The starting design was a 72-residue minibinder that laid its second and third helices against a surface of helix, strand and loop on a Myxococcota peptidase C45 hydrolase domain-containing protein. All structures and outcomes here were computed, and none was checked by experiment.

Target sequence: MTLTEPICFDQRTPAARGEAHGAMFRREIRELARIRTELCLVRGAFGSVDVLRAVAAAHLPVLEAFDADLSAELHGIARAAEIDPVDLVILNHYTDLRDVPPSVLGGVGGSDPGGCTAVYTDGLYGPVLGQTWDMHGTAAPFVRVFRFDPPDGPETVCFSLTGCLGMAGISGTGVAVTINNLASTDAQVGVVWPALVRRMLAQPDAEAARDLLLGTRLSSGHHYMIADGTSFFGVECSGRRKAVTQRGAKASFLHTNHCFDPSLRAVERVHPSSTTFRRMELASTLFVQMRPKTLEDLWALLSSHEGYPRSICSHVDDAAGDPSASRTCGAIAMALCGGRVLATAGCLVENPPAEIRIRRWQGRPEIPYVEVEP

Starting binder: MDKEMKFIFGREPSEEEKELFLKFLKHLKNWKNMSEEEKEQSVQIAKQAFQFELKDPEEFKKRLKKFLEENY

Folding the sequences together gives this model.
């Protein structure tokens, strides 16, 4: 599957945007919801589909209270895809939902590890931020890049899935966000995490996005890198705890899927099969070797097959044969000056990126490639 | 080198840590030609690579920087 350009939803109301999304991808949304429901039962150890659906349903009033517009968008998707909104919570909130009680925590800490390698650096043409996204391989056919371009609000470009409100992305306000799963033992019913990302991206700057995150009732853990053209924050989160562990627009930062902050480590559960430590080693040594200075350099780092198949661009051991085995399902890289985006679905080497631009950019202006002041 | 690593880590590093550290040093051979920003970036990234097991990552970073200044 090859990305060539974003799918645009420019309807004026959230409900209409959701309905357009749901109608366009009805079959895909219904299939992905089914796939993730089954994965929650097999890997998350819920006692029954009824228990799983009850836990998922508890998130709907929390979403409504958090953001009525995003709730309306999710419900619009559900109406047009002809599925229950509860099934969209399972689709959107999969990585957090599987950690929420009464999910059985005695098996493996949050089950499927998933993965991400996120990188921030100040470059020759301003800061760049990007990540790989590793997930059950059966998610790969549903990867899309969306452009949400309502006339009365900021434009947003998100790496996402059919039926998902959005994952990593960048907005016309100049704010970019990445998302790395962190499995936690203190998970709870909280805000559906793609909705939180969409609201962070709508903030006027990175400080406002960080403050929104710090004030939000979370469900399970993520590392969020939050940047604009002038500020950067890395925040480690669990269901109940948060720590700003990285800051500084002029520095460089890496994160994978384990915590550094002692308070977050106390509630962390890293799956034994996770490649998180290996990917951190690979990314850090490759970073000092390459010293990425451009959006394209960052993309090359994220594309690395060094240590294949357990590489930054992750692949499955050939003998596995399991279509749901975790692998890199895509990536996004974003320029915080000017709003250029590179994104792909699948392996970054086999699938050249789409080049995308924020059309209504209000962030720091692009720095032309022929001139950069030290 | 074993004494220098022990000082930088503040303890005896594991065999895995030694291997990774030497890989880092290979990539930092041009230290004297780096800008101050590149030097800081390099030691910050090295700190992050070992940080999970370090008691005092900021001291590691400081000691690593001193070692590179004196030897490269």
């Amino acid at each position: 599957m090859t990305l060539t350009e974003p799918i645009c939803f420019d309807q004026r109301t959230p409900a209409a945007r959701g309905e357009a999304h749901g109608a366009m991808f009805r079959r895909e949304i219904r299939e992905l919801a089914r796939i993730r429901t089954e994965l929650c039962l097999v890997r998350g150890a819920f006692g029954s589909v009824d228990v799983l659906r009850a836990v998922a349903a508890a998130h709907l009033p929390v979403l409504e209270a958090f953001d009525a517009d995003l709730s309306a968008e999710l419900h619009g998707i559900a109406r047009a895809a002809e599925i229950d909104p509860v099934d969209l919570v399972i689709l959107n909130h999969y990585t957090d939902l599987r950690d929420v009680p009464p999910s059985v925590l005695g098996g493996v800490g949050g089950s499927d590890p998933g993965g991400c390698t996120a990188v921030y650096t100040d470059g020759l043409y301003g800061p760049v931020l990007g990540q790989t996204w590793d997930m059950h391989g059966t998610a790969a056919p549903f990867v899309r890049v969306f452009r949400f371009d309502p006339p009365d609000g900021p434009e947003t470009v998100c790496f996402s899935l059919t039926g998902c409100l959005g994952m990593a992305g960048i907005s016309g306000t100049g704010v970019a966000v990445t998302i790395n799963n962190l499995a936690s033992t203190d998970a709870q019913v909280g805000v559906v995490w793609p909705a939180l990302v969409r609201r962070m991206l709508a903030q006027p700057d990175a400080e406002a996005a960080r403050d929104l995150l710090l004030g939000t009732r979370l469900s399970s853990g993520h590392h969020y890198m939050i940047a604009d053209g002038t500020s950067f924050f890395g925040v480690e989160c669990s269901g109940r705890r948060k720590a700003v562990t990285q800051r500084g627009a002029k520095a460089s930062f890496l994160h994978t899927n384990h915590c550094f902050d002692p308070s977050l480590r106390a509630v962390e559960r890293v799956h034994p099969s996770s490649t998180t430590f290996r990917r951190m080693e690979l990314a850090s040594t490759l970073f000092v070797q390459m010293r990425p200075k451009t959006l394209e350099d960052l993309w090359a780092l994220l594309s690395s097959h060094e240590g294949y198949p357990r590489s930054i661009c992750s692949h499955v051991d050939d003998a596995a044969g399991d279509p749901s085995a975790s692998r890199t399902c895509g990536a996004i890289a974003m320029a915080l000056c000017g709003g250029r985006v590179l994104a792909t679905a699948g392996c970054l080497v086999e699938n050249p990126p789409a080049e995308i631009r924020i059309r209504r950019w209000q962030g720091r202006p692009e720095i032309p490639y022929v001139e950069v002041e030290p | 080198m074993d004494k220098e690593m022990k000082f930088i880590f503040g303890r005896e590093p594991s065999e895995e840590e030694k291997e990774l550290f030497l890989k880092f040093l290979k990539h930092l051979k041009n230290w004297k030609n780096m800008s101050e920003e590149e030097k800081e970036q390099s030691v910050q990234i090295a700190k992050q690579a070992f940080q999970f097991e370090l008691k005092d990552p900021e001291e590691f970073k400081k000691r690593l920087k001193k070692f590179l200044e004196e030897n490269y």

On binder helix 2, L20, K23, F24 and H27 followed the target helix from E281 to Q289. Binder helix 3 ran from target R291, past the S252–L254 strand, to H258, R265 and F277. Each variant was made from and compared with the best design so far, called the reference.

## Variant 1: Q41W and S42E

Binder Q41 hydrogen-bonded to target T121, S252 and R291, and its neighbour S42 also bonded to R291. The bottom line on Q41W with S42E was far poorer predicted binding.

The binder shifted, with W41 lying against target R291 and K293 and E42 forming a salt bridge to R291. The bulky indole probably could not replace glutamine's polar network, though either mutation could have been responsible.

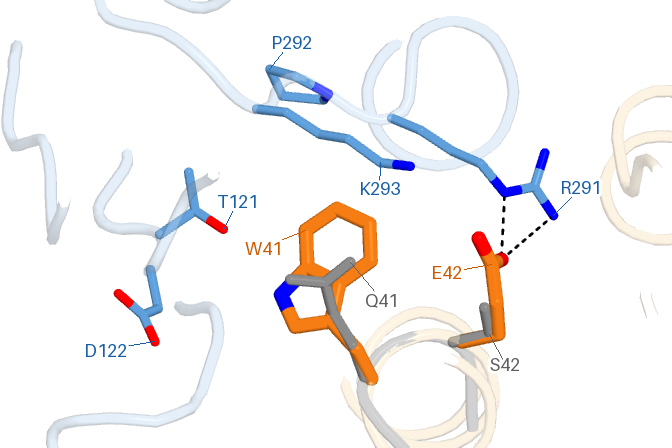
Q41W and S42E near target T121, D122 and R291–K293, with the old binder laid onto the new pose, old side chains gray, new ones orange and target residues blue. Throughout, dashed lines are the polar contacts of just the one model drawn; some don't hold up in repeat predictions, and the text doesn't count them.

## Variant 2: I45V and Q48F

Binder I45 sat among target S252, L254, S284, F287 and V288, while Q48 hydrogen-bonded to the backbone of S252 and L254. Introduced into the reference, I45V and Q48F produced a large loss in predicted binding.

The binder could no longer be placed reliably. Valine may have underfilled a largely hydrophobic patch, and a phenyl ring cannot make glutamine's hydrogen bonds, but these effects were not separated.

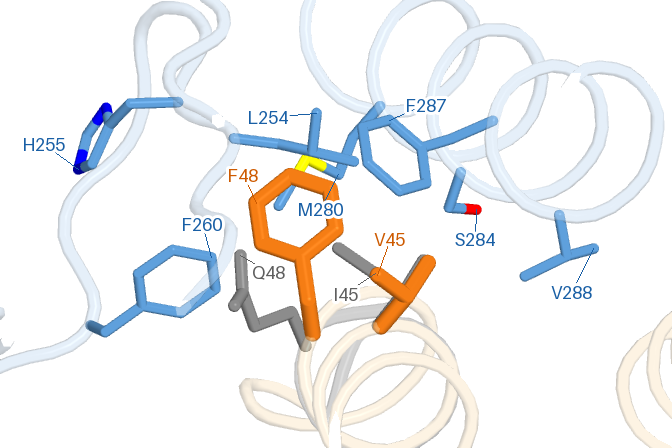
I45V and Q48F laid onto the earlier pose, near target L254, F260, S284, F287 and V288.

## Variant 3: K23I

Binder K23 rested on target T285 and formed a salt bridge with E306. The K23I mutation seemed to hurt predicted binding badly.

No dependable pose emerged. A branched hydrocarbon may suit these polar surroundings less well than a long, flexible lysine, although this does not show that the salt bridge itself was needed.

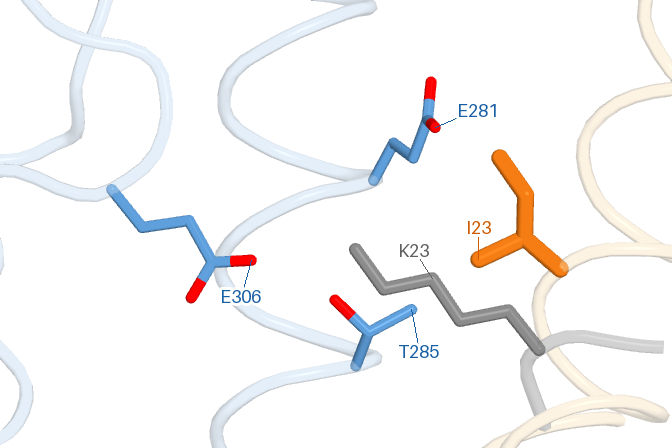
K23I with target E281, T285 and E306.

## Variant 4: Q44F

Binder Q44 only grazed target S252 and F253. Against the reference, the Q44F variant lost on predicted affinity.

The new ring packed against target F253, while binder Q48 lost that contact and its hydrogen bond to the S252 backbone. The phenylalanine apparently gained its place at a useful neighbour's expense.

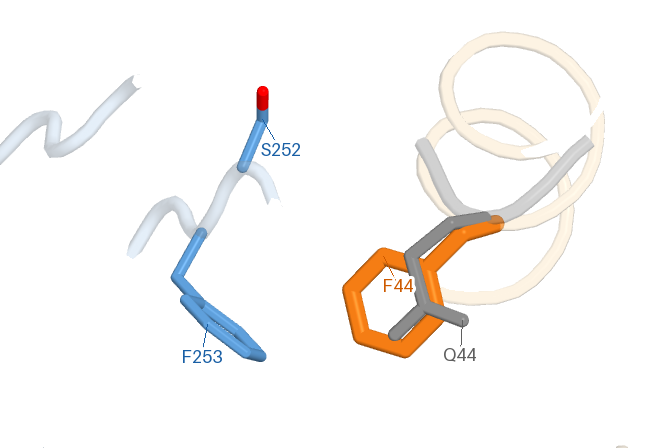
Q44F beside target S252 and F253.

## Variant 5: A49P

Binder A49, in helix 3, made glancing contact with target S284. For A49P, the prediction came down to much weaker binding.

The binding mode became uncertain. Proline lacks the amide hydrogen that helical bonding requires, so it probably distorted a helix carrying much of the interface.

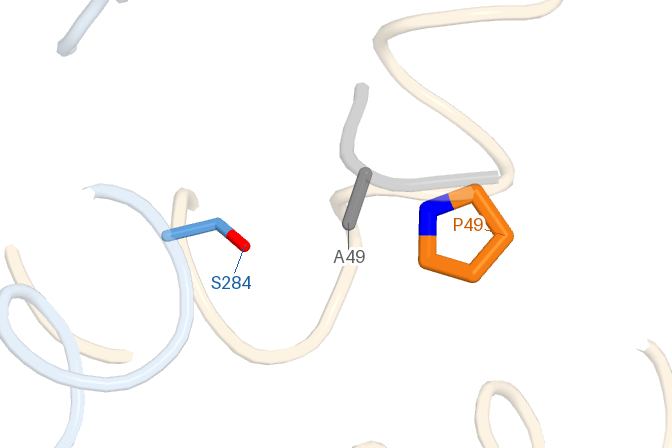
A49P laid onto the earlier pose, next to target S284.

## Variant 6: Q51V

Binder Q51 leaned on target F260. Placed in the reference, Q51V caused a large drop in computed binding.

Valine still touched F260, and the distant salt bridge from binder K23 to target E306 disappeared. These contacts hardly explain so large a loss; valine's low helix propensity may have contributed.

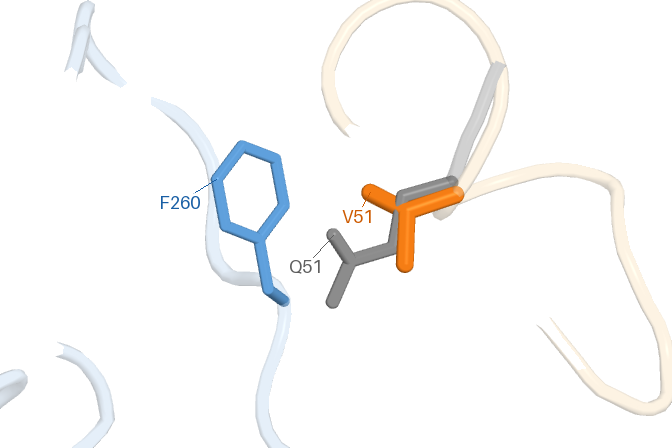
Q51V beside target F260.

## Variant 7: F24K and Q41I

Binder F24 covered target S284, T285 and V288, and Q41 bonded to T121, S252 and R291. Together, F24K and Q41I appeared to do severe harm to modelled binding.

There was no trustworthy pose to inspect. Putting a charge against V288 and removing glutamine's hydrogen bonds were both plausible costs.

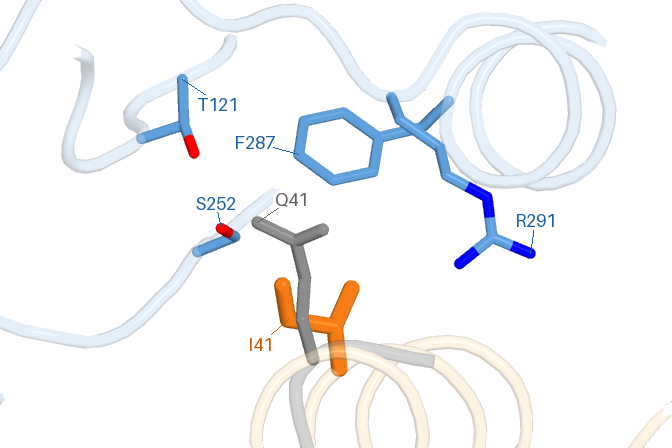
Q41I among target T121, S252, F287 and R291.

## Variant 8: E38Q and A49S

Binder E38 made a backbone hydrogen bond with target R291 and a salt bridge with K293, while A49 brushed S284. Against the reference, the variant with E38Q and A49S lost heavily on predicted affinity, leaving the starting design in place.

Its position on the target was unresolved. Removing an acid beside basic residues could have been costly, as could serine's weaker preference for a helix.

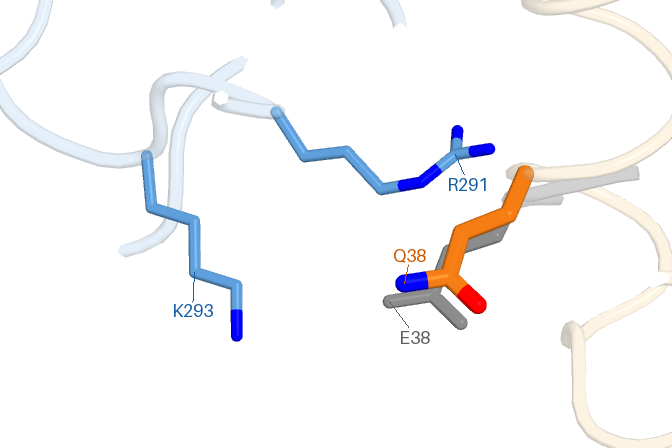
E38Q with target R291 and K293.

## Variant 9: N30D

Binder N30, on helix 2, had no lasting contact with the target. The verdict on N30D was improved predicted binding, and it became the reference.

D30 only just reached target R291, suggesting a longer-range electrostatic benefit. Binder L28 and S42 gained packing against target V288, and I45 against F253. Binder K23 lost its salt bridge to E306, and Q41 its bond to R291, so neither interaction appeared essential.

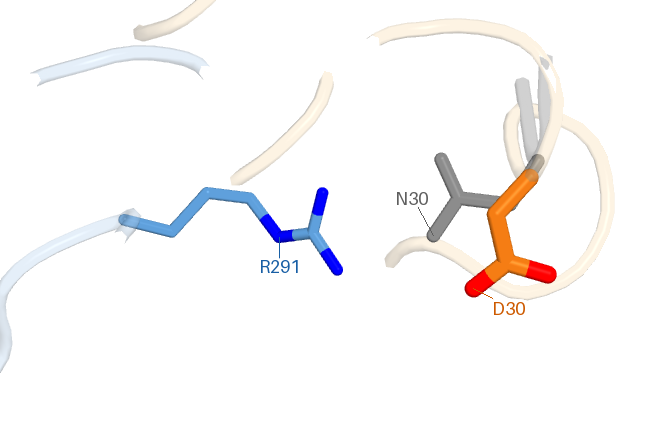
N30D near target R291.

## Variant 10: E38D and A49G

In the new reference, binder E38 lay against target R291 and paired with K293, and A49 still skimmed S284. Introducing E38D and A49G produced a gain in predicted binding, and both were carried forward with N30D.

D38 formed a salt bridge with R291, and G49 lightly touched target M280, E281 and S284. Farther off, binder E16 gained salt bridges to target R278 and R310. The shorter acid kept a charge that probably suited this basic loop, but neither mutation could be credited alone.

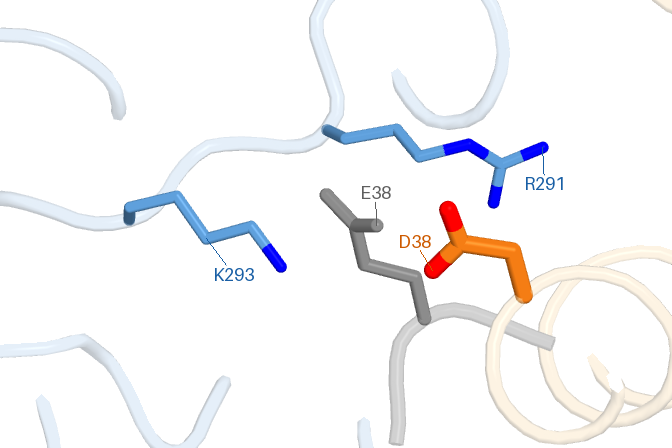
E38D with target R291 and K293.

## Variant 11: Q41M

Binder Q41 now hydrogen-bonded to target S252 and once more to R291, and touched F287. The Q41M mutation seemed to weaken computed binding greatly.

Methionine kept the F287 contact but made neither hydrogen bond. Since it is similar in size to glutamine, the polar amide was probably what mattered, consistent with the tryptophan and isoleucine variants.

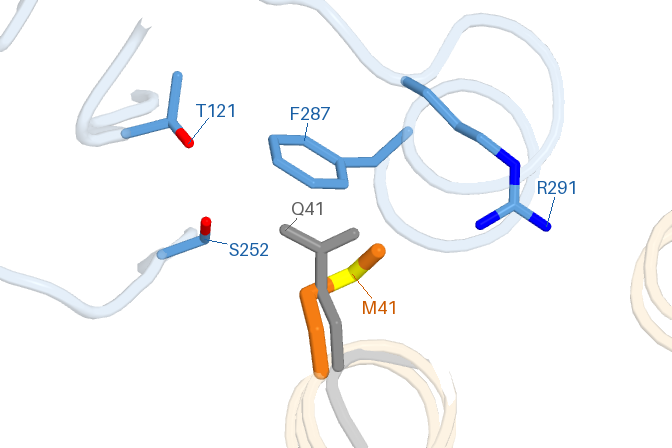
Q41M among target T121, S252, F287 and R291.

## Variant 12: E16W and I45M

Binder E16 paired with target R278 and R310, while I45 nestled against S252, L254, S284 and F287. The variant combining E16W and I45M fell behind the reference on predicted affinity.

W16 lay against R278 without either salt bridge, and M45 exchanged target S284 for V288. Lost charge pairing or methionine's greater flexibility might account for the decline.

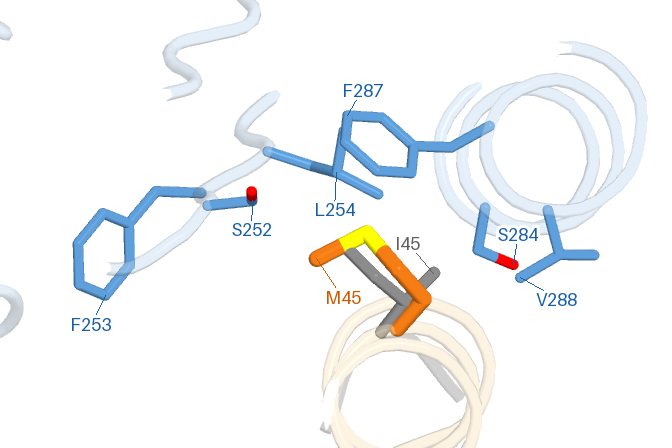
I45M among target S252–L254, S284, F287 and V288.

## Variant 13: G49A and F52Y

Binder G49 had only marginal contact with target M280, E281 and S284, and F52 no longer held any steady contact. The net result of G49A with F52Y was better predicted binding, and both were kept.

Y52 packed against target H258, R265 and F277, as phenylalanine had at the start, and added a hydrogen bond to E268. Binder D30 formed a salt bridge with target R291, while E16 lost its bridges. The hydroxyl may have anchored the ring, and alanine may have steadied the helix, but their shares were unknown.

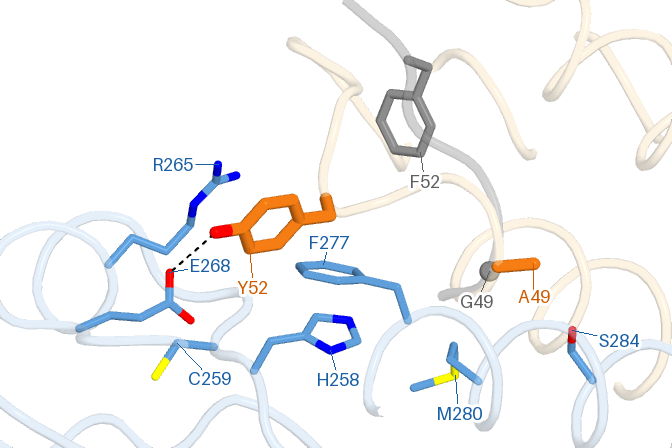
G49A and F52Y near target H258, R265, E268, F277, M280 and S284, with the old binder laid onto the new pose.

## What the predictions favored

The best design was variant 13, which differed from the start by N30D, E38D and F52Y. It had a confidently modelled interface and far better predicted binding than the starting design.

Final binder: MDKEMKFIFGREPSEEEKELFLKFLKHLKDWKNMSEEDKEQSVQIAKQAFQYELKDPEEFKKRLKKFLEENY

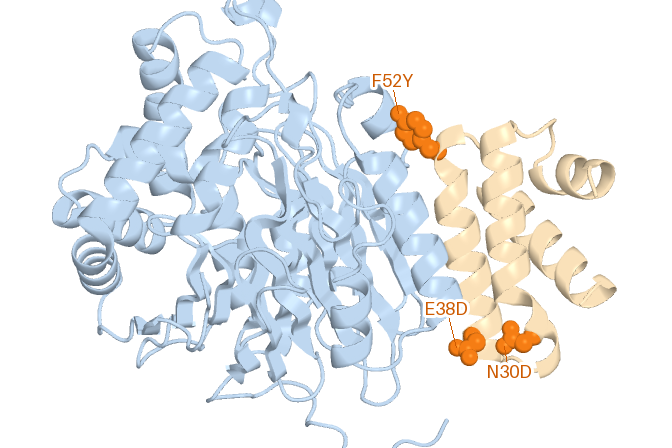
The whole final complex, with the target pale blue, the binder pale orange and the side chains changed by N30D, E38D and F52Y as orange spheres.

The predictions favored a hydrophobic centre, with binder F24, L28 and I45 gathered around target V288 and I45 reaching L254 and F287. Beside it, they favored glutamines at binder positions 41 and 48, hydrogen-bonding to the target's S252–L254 strand. At one end, acids at binder 30 and 38 complemented target R291 and K293. At the other, tyrosine at binder 52 offered both a ring for packing and a hydroxyl for target E268.

Single mutations argued against replacing binder K23, Q41, Q44 or Q51 with the hydrophobic residues tried, and against proline at 49, where the favored designs had alanine or glycine. Paired mutations suggested, less firmly, avoiding a charge at 24, a neutral residue at 38, an aromatic at 48 and substitutes for isoleucine at 45.